The starting design is a nanobody that rests its CDR2 and CDR3 loops against helices and a neighbouring loop of an EthD domain-containing protein from leotiomyceta. All structures and binding effects described here are computed, not measured.

Target: MTATYTNLYPREAEFNGNYYVNTHMALAAELLGPSVLVSWELYRLPDDAPFSYEIAVTWASAEARQRALESDAGQTLARDVVNFSRMPPIVMLRRPLACGGP

Starting nanobody: QVQLVESGGGLVQAGGSLRLSCAASGATIEGLSMTWFRQAPGKEREFVAAVVGGFDITTYLPSVKGRFTISRDNAKNTVYLQMSSLKPEDTAVYYCGGNYWFGAYLEEDIKYWGQGTQVTVSS

The two are predicted to dock like this:
């Protein structure tokens, strides 16, 4: 079962969205592949929010994410974070509770 | 395999100080986010302090901020929790927890746990 994590970057992080999209996530796709890293969505948050950006990252599973974090590829990606952010993200697993619509 | 071992707990009078240690093996602490949790009898385990892997960023439970300091010694592969101005309500088993890189604020994010060390603060 897939697992989606919310990554929130504080306003103080001075998040570089262009680097993130064009460099960091291209590297992530290369190193991890679609069988591990399923998808990601970048959101800009309101100017008065304590966080400036959210990335929703969907992994093949929580276990696949853990193996990635422990791998050389995952450590390479973690070291790259300083190239687009002055602060680490706050990372939280989303637990789906409900959905709806008209 | 990452292993974490806590030490330094004990009995201390209110207003006193203790330093807890969390020695890591199987990984360098540079690559780990390391978090202290505590659990008092009959209560849920609660976050106390964290230091994030790869960054020089620390976070504290508000009630301990200014009294507790988390730090790391890369040469000894050890994380410390310096506790000062201790209060009876700080009495708990203190656990060291960790995971690679980012975000170990929630108990559910912790992959590696130590055995715990008892801190008892007498009035």
């Amino acid at each position: 079962m897939t697992a989606t994590y919310t990554n929130l970057y504080p306003r103080e992080a001075e998040f570089n969205g262009n680097y993130y999209v064009n460099t960091h996530m291209a590297l992530a796709a290369e190193l991890l592949g679609p069988s591990v890293l399923v998808s990601w969505e970048l959101y800009r948050l309101p100017d008065d929010a304590p966080f400036s950006y959210e990335i929703a990252v969907t992994w093949a599973s929580a276990e696949a994410r853990q193996r990635a974090l422990e791998s050389d590829a995952g450590q390479t990606l973690a070291r790259d974070v300083v190239n687009f952010s002055r602060m680490p993200p706050i990372v939280m697993l989303r637990r789906p509770l409900a959905c709806g619509g008209p | 395999q990452v292993q974490l071992v806590e030490s330094g707990g004990g009995l201390v009078q209110a207003g006193g100080s203790l330093r807890l240690s969390c020695a890591a093996s199987g990984a360098t602490i540079e690559g780990l986010s390391m978090t202290w949790f505590r659990q008092a009898p009959g209560k849920e385990r609660e976050f106390v302090a964290a230091v994030v892997g790869g960054f020089d960023i620390t976070t504290y439970l508000p009630s301990v901020k200014g009294r507790f300091t988390i730090s790391r010694d890369n040469a000894k592969n050890t994380v410390y929790l310096q506790m000062s101005s201790l209060k009876p309500e700080d009495t708990a088993v203190y656990y060291c927890g960790g995971n690679y890189w980012f975000g170990a604020y929630l108990e559910e994010d912790i992959k590696y746990w130590g055995q715990g060390t008892q801190v008892t603060v007498s009035s």

Numbering is sequential along each chain, without an antibody scheme. In CDR2, Val52, Phe55 and Ile57 gather around target Pro88. In CDR3, Tyr100, Trp101 and Phe102 cover the helices and loop edge, while Asn99 and Tyr112 hydrogen-bond to target Gln66 and Glu70, respectively. Each variant edits the template, meaning the best nanobody so far.

Problem: What does Gly103→Gln + Tyr105→Arg do in CDR3?

Solution: Computed binding goes up, and this becomes the template. Gly103 had no steady contact, whereas Gln103 hydrogen-bonds to target Arg65 and lies against target Leu69 and Val91. Position 105 loses its contact with target Ile90, so glutamine seems the likelier contributor.

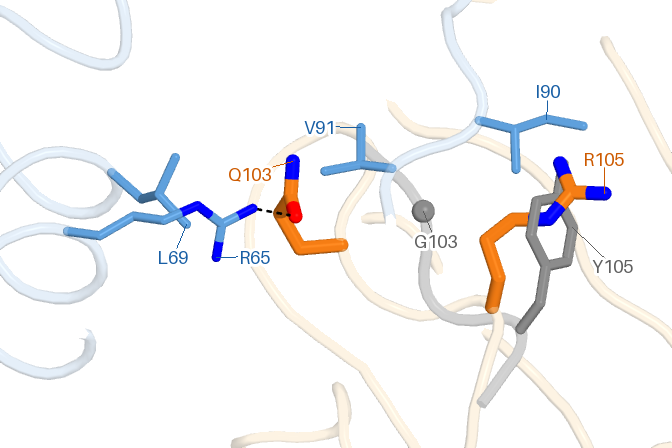
Gly103→Gln + Tyr105→Arg near target Arg65, Leu69, Ile90 and Val91, with old side chains gray, new ones orange and target residues blue. In every panel, a dashed line is a polar contact in that particular model; a bond that most other predictions lack is treated as absent in the text.

Problem: How does Phe55→Tyr fare in CDR2?

Solution: Predicted binding is essentially unchanged, and the template stays. Tyrosine adds a hydrogen bond to the backbone of target Ser85 but loses target Val81, perhaps an even trade.

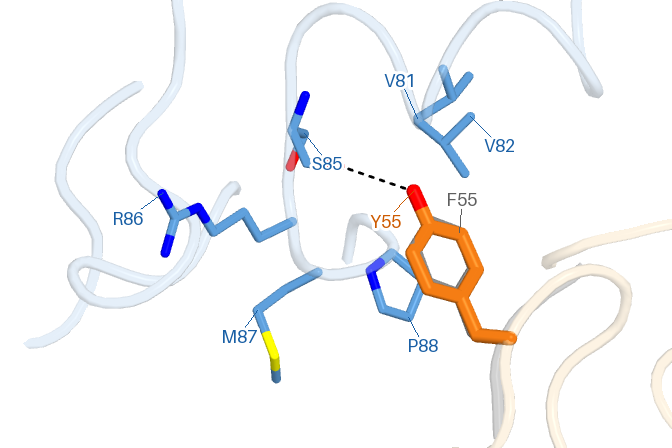
Phe55→Tyr beside target Val81, Ser85 and Pro88.

Problem: What follows from Gln103→Gly alone?

Solution: The variant is predicted to bind worse and is dropped. Its placement is uncertain, but glycine has no side chain to reach target Arg65, Leu69 and Val91. This single edit shows that the glutamine itself contributes.

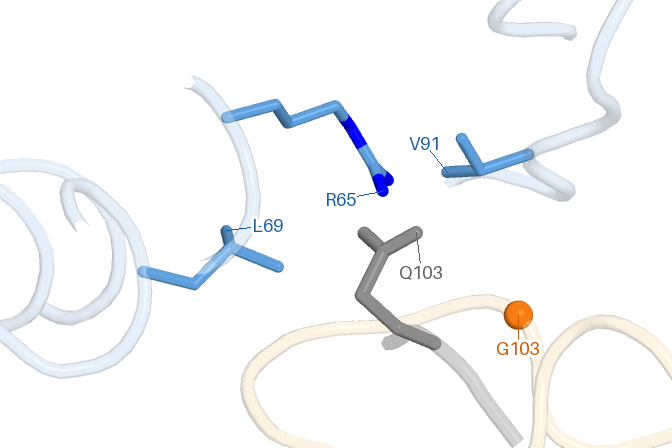
Gln103→Gly, overlaid on the template's pose, near target Arg65, Leu69 and Val91.

Problem: What about Asn99→Thr + Gln103→Asn in CDR3?

Solution: Computed binding falls sharply, so the template stands. No reliable pose emerges. Both residues remain polar, but their shorter reach may break the hydrogen bonds to target Gln66 and Arg65.

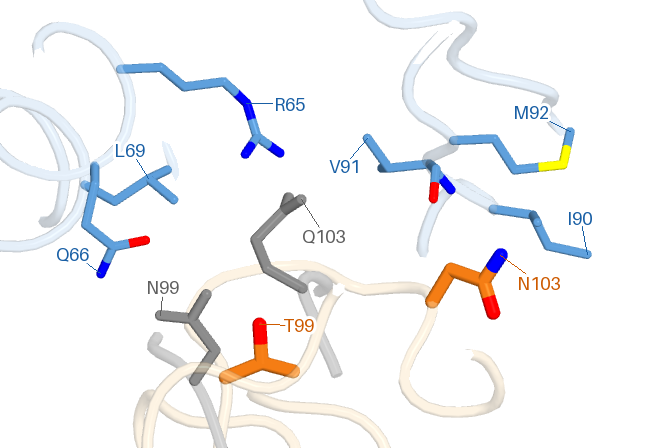
Asn99→Thr + Gln103→Asn, overlaid on the template's pose, near target Arg65 and Gln66.

Problem: How does the complex respond to Phe102→Tyr + Tyr112→Asp?

Solution: The pair is predicted to destabilize it greatly and is discarded. The geometry is uncertain. A hydroxyl may suit the nonpolar patch at target Ala78, Val81, Pro88 and Pro89 poorly, and aspartate may repel target Glu70, to which Tyr112 was bonded.

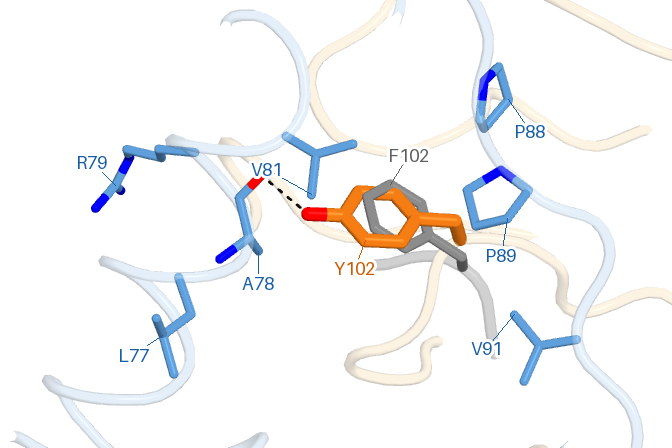
Phe102→Tyr among target Ala78, Val81, Pro88 and Pro89.

Problem: Where does Ile57→Leu + Tyr100→Trp lead?

Solution: Computed binding stays about level, and the template is retained. In CDR2, Leu57 keeps target Pro88 but loses target Met87. In CDR3, Trp100 adds target Gln75 to the existing contacts, possibly offsetting that loss.

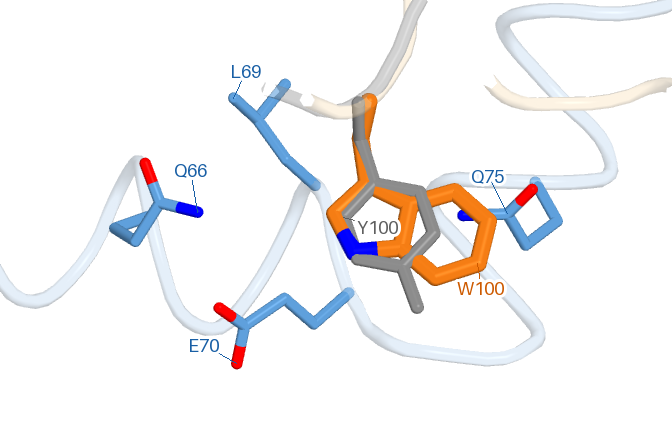
Tyr100→Trp beside target Leu69, Glu70 and Gln75.

Problem: What happens with Trp101→Thr + Phe102→Ile?

Solution: Predicted binding is greatly reduced, and neither edit is kept. The variant cannot be placed reliably. It removes the tryptophan lying along target Gln75, Ala78 and Arg79 and the ring on the nonpolar patch, so the loss cannot be assigned to either.

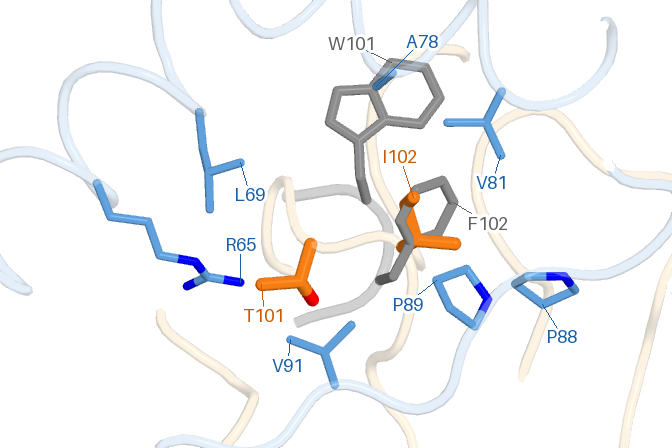
Trp101→Thr + Phe102→Ile near target Leu69, Ala78, Val81 and Pro88.

Problem: What is the effect of Ile57→Tyr + Lys111→Arg?

Solution: The variant is predicted to bind better and becomes the template. Tyr57 covers target Met87 and Pro88, as isoleucine did. In CDR3, Arg111 keeps target Gln66 and adds a salt bridge to target Glu70, while Trp101 gains a hydrogen bond to the backbone of target Gly74. The broader ring, the charge pairing or both may help.

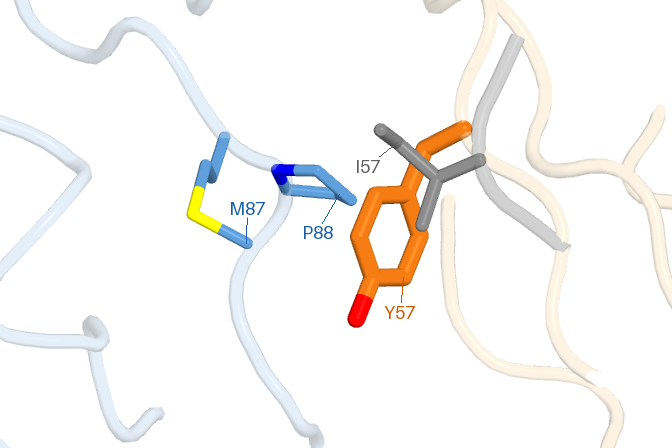
Ile57→Tyr against target Met87 and Pro88.

Problem: How does Gly54→Phe play out in CDR2?

Solution: Predicted binding is improved, and the edit is carried forward. Glycine only grazed target Val82, whereas the ring rests on target Ala78 and Arg79, probably burying more helix surface. Elsewhere, binder Trp101 trades target Gly74 for target Asn7, Val81 and Val91, and binder Glu108 loses a salt bridge to target Arg95.

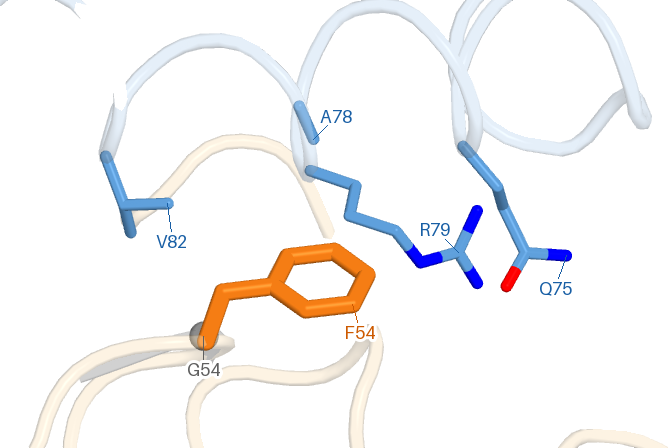
Gly54→Phe beside target Ala78, Arg79 and Val82.

Problem: What comes of Gln103→Gly + Arg111→Lys?

Solution: Computed binding goes down, and the template holds. The hydrogen bond to target Arg65 and the salt bridge to target Glu70 both vanish, as does binder Trp101's bond to target Asn7. Removing Gln103 was unfavorable alone, so lysine need not be responsible.

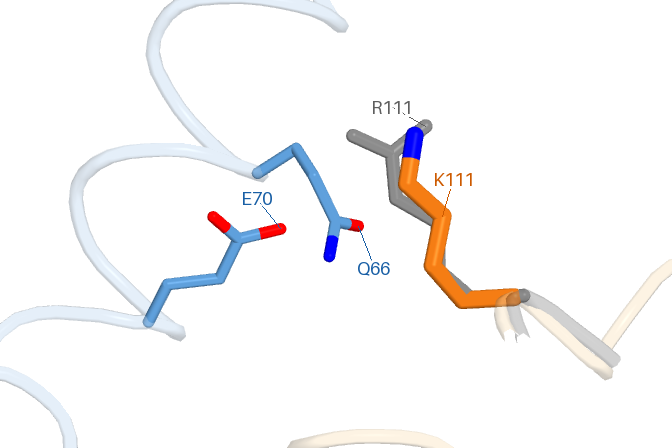
Arg111→Lys near target Gln66 and Glu70.

Problem: How does Phe54→Tyr + Gln103→Gly compare?

Solution: It is predicted to bind worse and is set aside. Tyr54 preserves the ring's contacts and adds a hydrogen bond to target Gln75, but this apparently cannot replace Gln103's hold on target Arg65 and Val91.

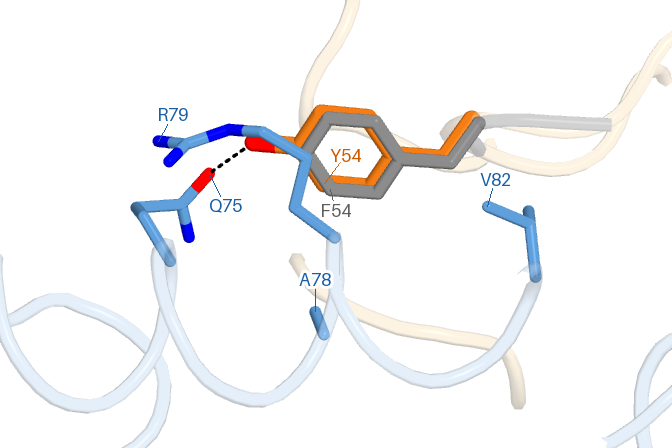
Phe54→Tyr beside target Gln75, Ala78 and Arg79.

Problem: What does Phe54→Glu + Phe55→Trp do?

Solution: Computed binding drops steeply, leaving the template in place. Glu54 touches target Arg79 without a salt bridge and loses target Ala78. Trp55 keeps the old contacts and bonds to the target backbone at Ser85 and Arg86, while binder Trp101 shifts. Lost nonpolar cover may outweigh the new bonds.

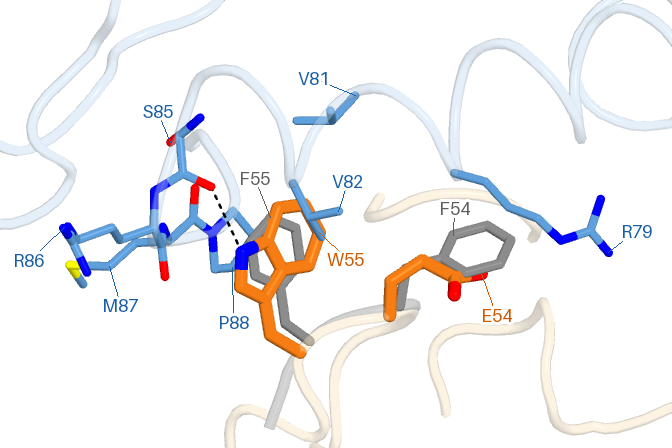
Phe54→Glu + Phe55→Trp near target Arg79, Ser85 and Arg86.

Problem: And Phe54→Ile + Phe102→Pro?

Solution: This variant is predicted to bind much worse and is dropped. Ile54 exchanges target Ala78 for Val82. Pro102 keeps the target prolines and gains target Val91, but loses target Ala78 and Val81. Nonpolar character without the rings' reach seems insufficient.

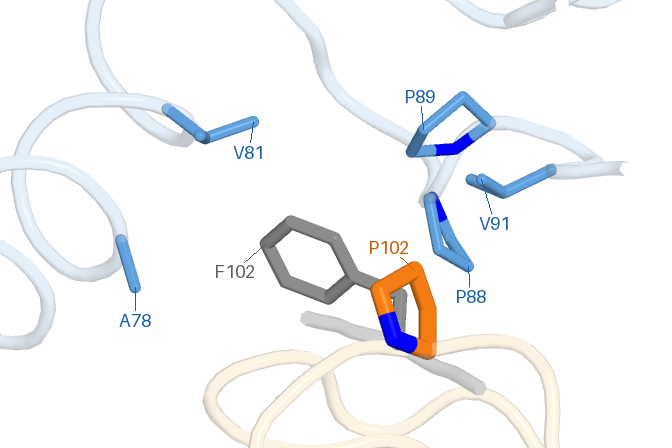
Phe102→Pro among target Ala78, Val81, Pro88 and Pro89.

Problem: What results from Ala104→Tyr + Arg111→Lys in CDR3?

Solution: The pair is predicted to stabilize the complex and joins the template. Tyr104 brushes target Ile90, where alanine had no steady partner. Lys111 keeps the salt bridge to target Glu70 but leaves target Gln66, and binder Gln103 loses target Val91. These contacts do not explain the gain.

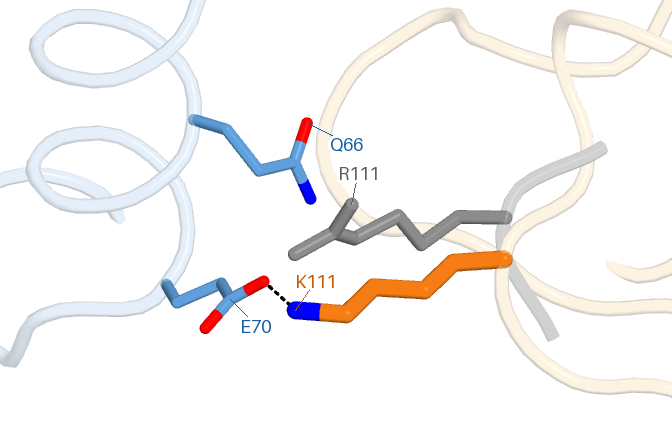
Arg111→Lys beside target Gln66 and Glu70.

Problem: How does Tyr100→Phe + Trp101→Gly fare?

Solution: Computed binding goes up, giving a new template. Phe100 retains target Leu69, Glu70 and Gln75. Gly101 gives up tryptophan's packing against target Leu69, Leu77, Ala78 and Val81, only grazing the first. However, Glu30 in CDR1 now forms a salt bridge with target Arg79, and binder Gln103 regains target Val91 and bonds to its backbone. Less bulk may let the nanobody settle differently.

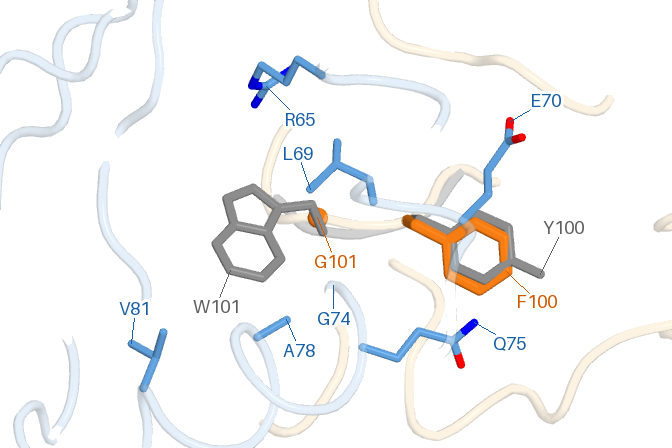
Tyr100→Phe + Trp101→Gly near target Leu69, Glu70, Gln75 and Ala78.

Problem: What follows from Gly101→Ile?

Solution: Predicted binding is greatly reduced, so glycine stays. Isoleucine reaches target Ala78, but binder Phe102 loses that contact, and the bridge to target Arg79 and backbone bond to target Val91 disappear. Since the larger tryptophan was accommodated, branching near the backbone may matter more than size.

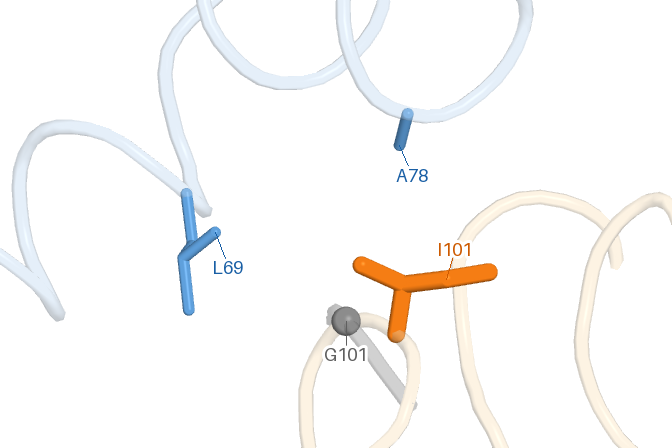
Gly101→Ile beside target Leu69 and Ala78.

Problem: Where does Phe54→Ser + Phe102→Leu lead?

Solution: Computed binding goes far down, and the template is retained. Ser54 only skims target Arg79 and Val82, and Leu102 keeps just target Pro89. Binder Asn99 and Lys111 also lose their polar links, suggesting that poorer packing unsettles the wider interface.

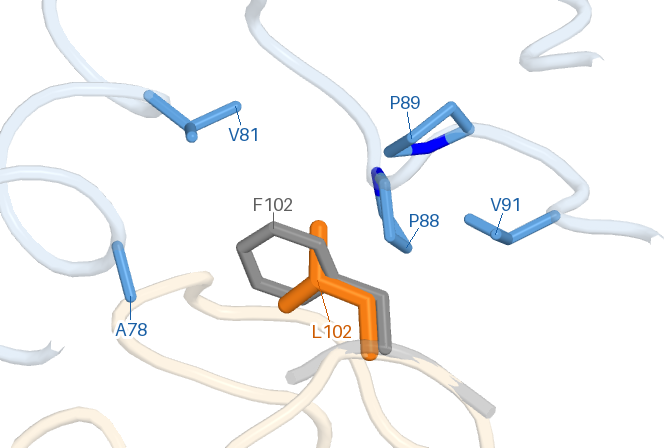
Phe102→Leu among target Ala78, Val81, Pro88 and Pro89.

Problem: What is the effect of Phe102→Lys?

Solution: The edit is predicted to destabilize the complex severely and is not kept. No dependable pose is found, but a flexible, charged chain is probably a poor substitute for a ring on target Ala78, Val81, Pro88 and Pro89.

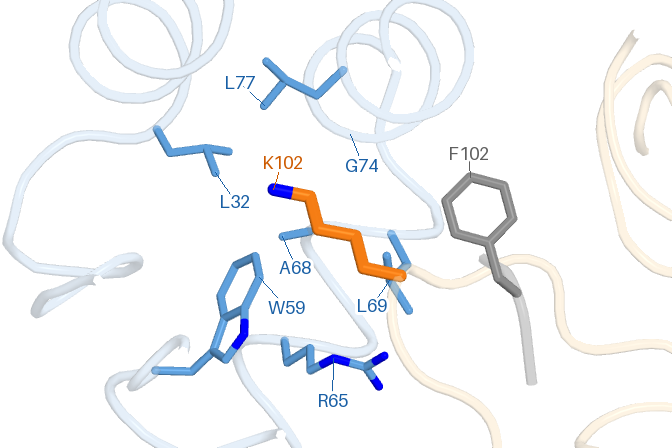
Phe102→Lys, overlaid on the template's pose, with target Leu32, Trp59, Leu69 and Leu77.

The best design overall carries Gly54→Phe + Ile57→Tyr + Tyr100→Phe + Trp101→Gly + Gly103→Gln + Ala104→Tyr + Tyr105→Arg. It is predicted to bind far better than the start, with a confidently modelled interface.

Final nanobody: QVQLVESGGGLVQAGGSLRLSCAASGATIEGLSMTWFRQAPGKEREFVAAVVGFFDYTTYLPSVKGRFTISRDNAKNTVYLQMSSLKPEDTAVYYCGGNFGFQYRLEEDIKYWGQGTQVTVSS

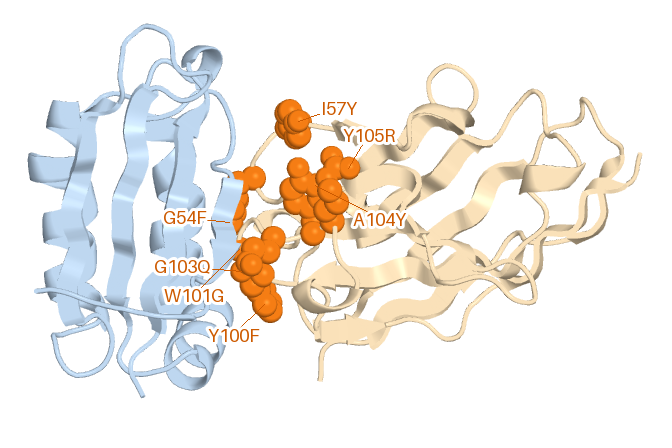
The final complex, with the target pale blue, the binder pale orange and side chains that differ from the start as orange spheres.

For this target, the predictions favor aromatic cover of nonpolar surface. Binder Phe54 sits on target Ala78 and Arg79, binder Phe55 and Tyr57 on target Met87 and Pro88, and binder Phe100 by target Leu69. Binder Phe102 spans helix and loop, and every variant replacing it is predicted to bind far worse.

They also favor polar side chains with enough reach: binder Gln103 for target Arg65 and the Val91 backbone, binder Asn99 for target Gln66, binder Tyr112 and a positive residue at 111 for target Glu70, and binder Glu30 for target Arg79. Glycine suits binder position 101 alongside Phe100. The predictions argue against isoleucine at 101, lysine at 102, glycine at 103 and combinations that remove the ring at 54, even when new hydrogen bonds appear.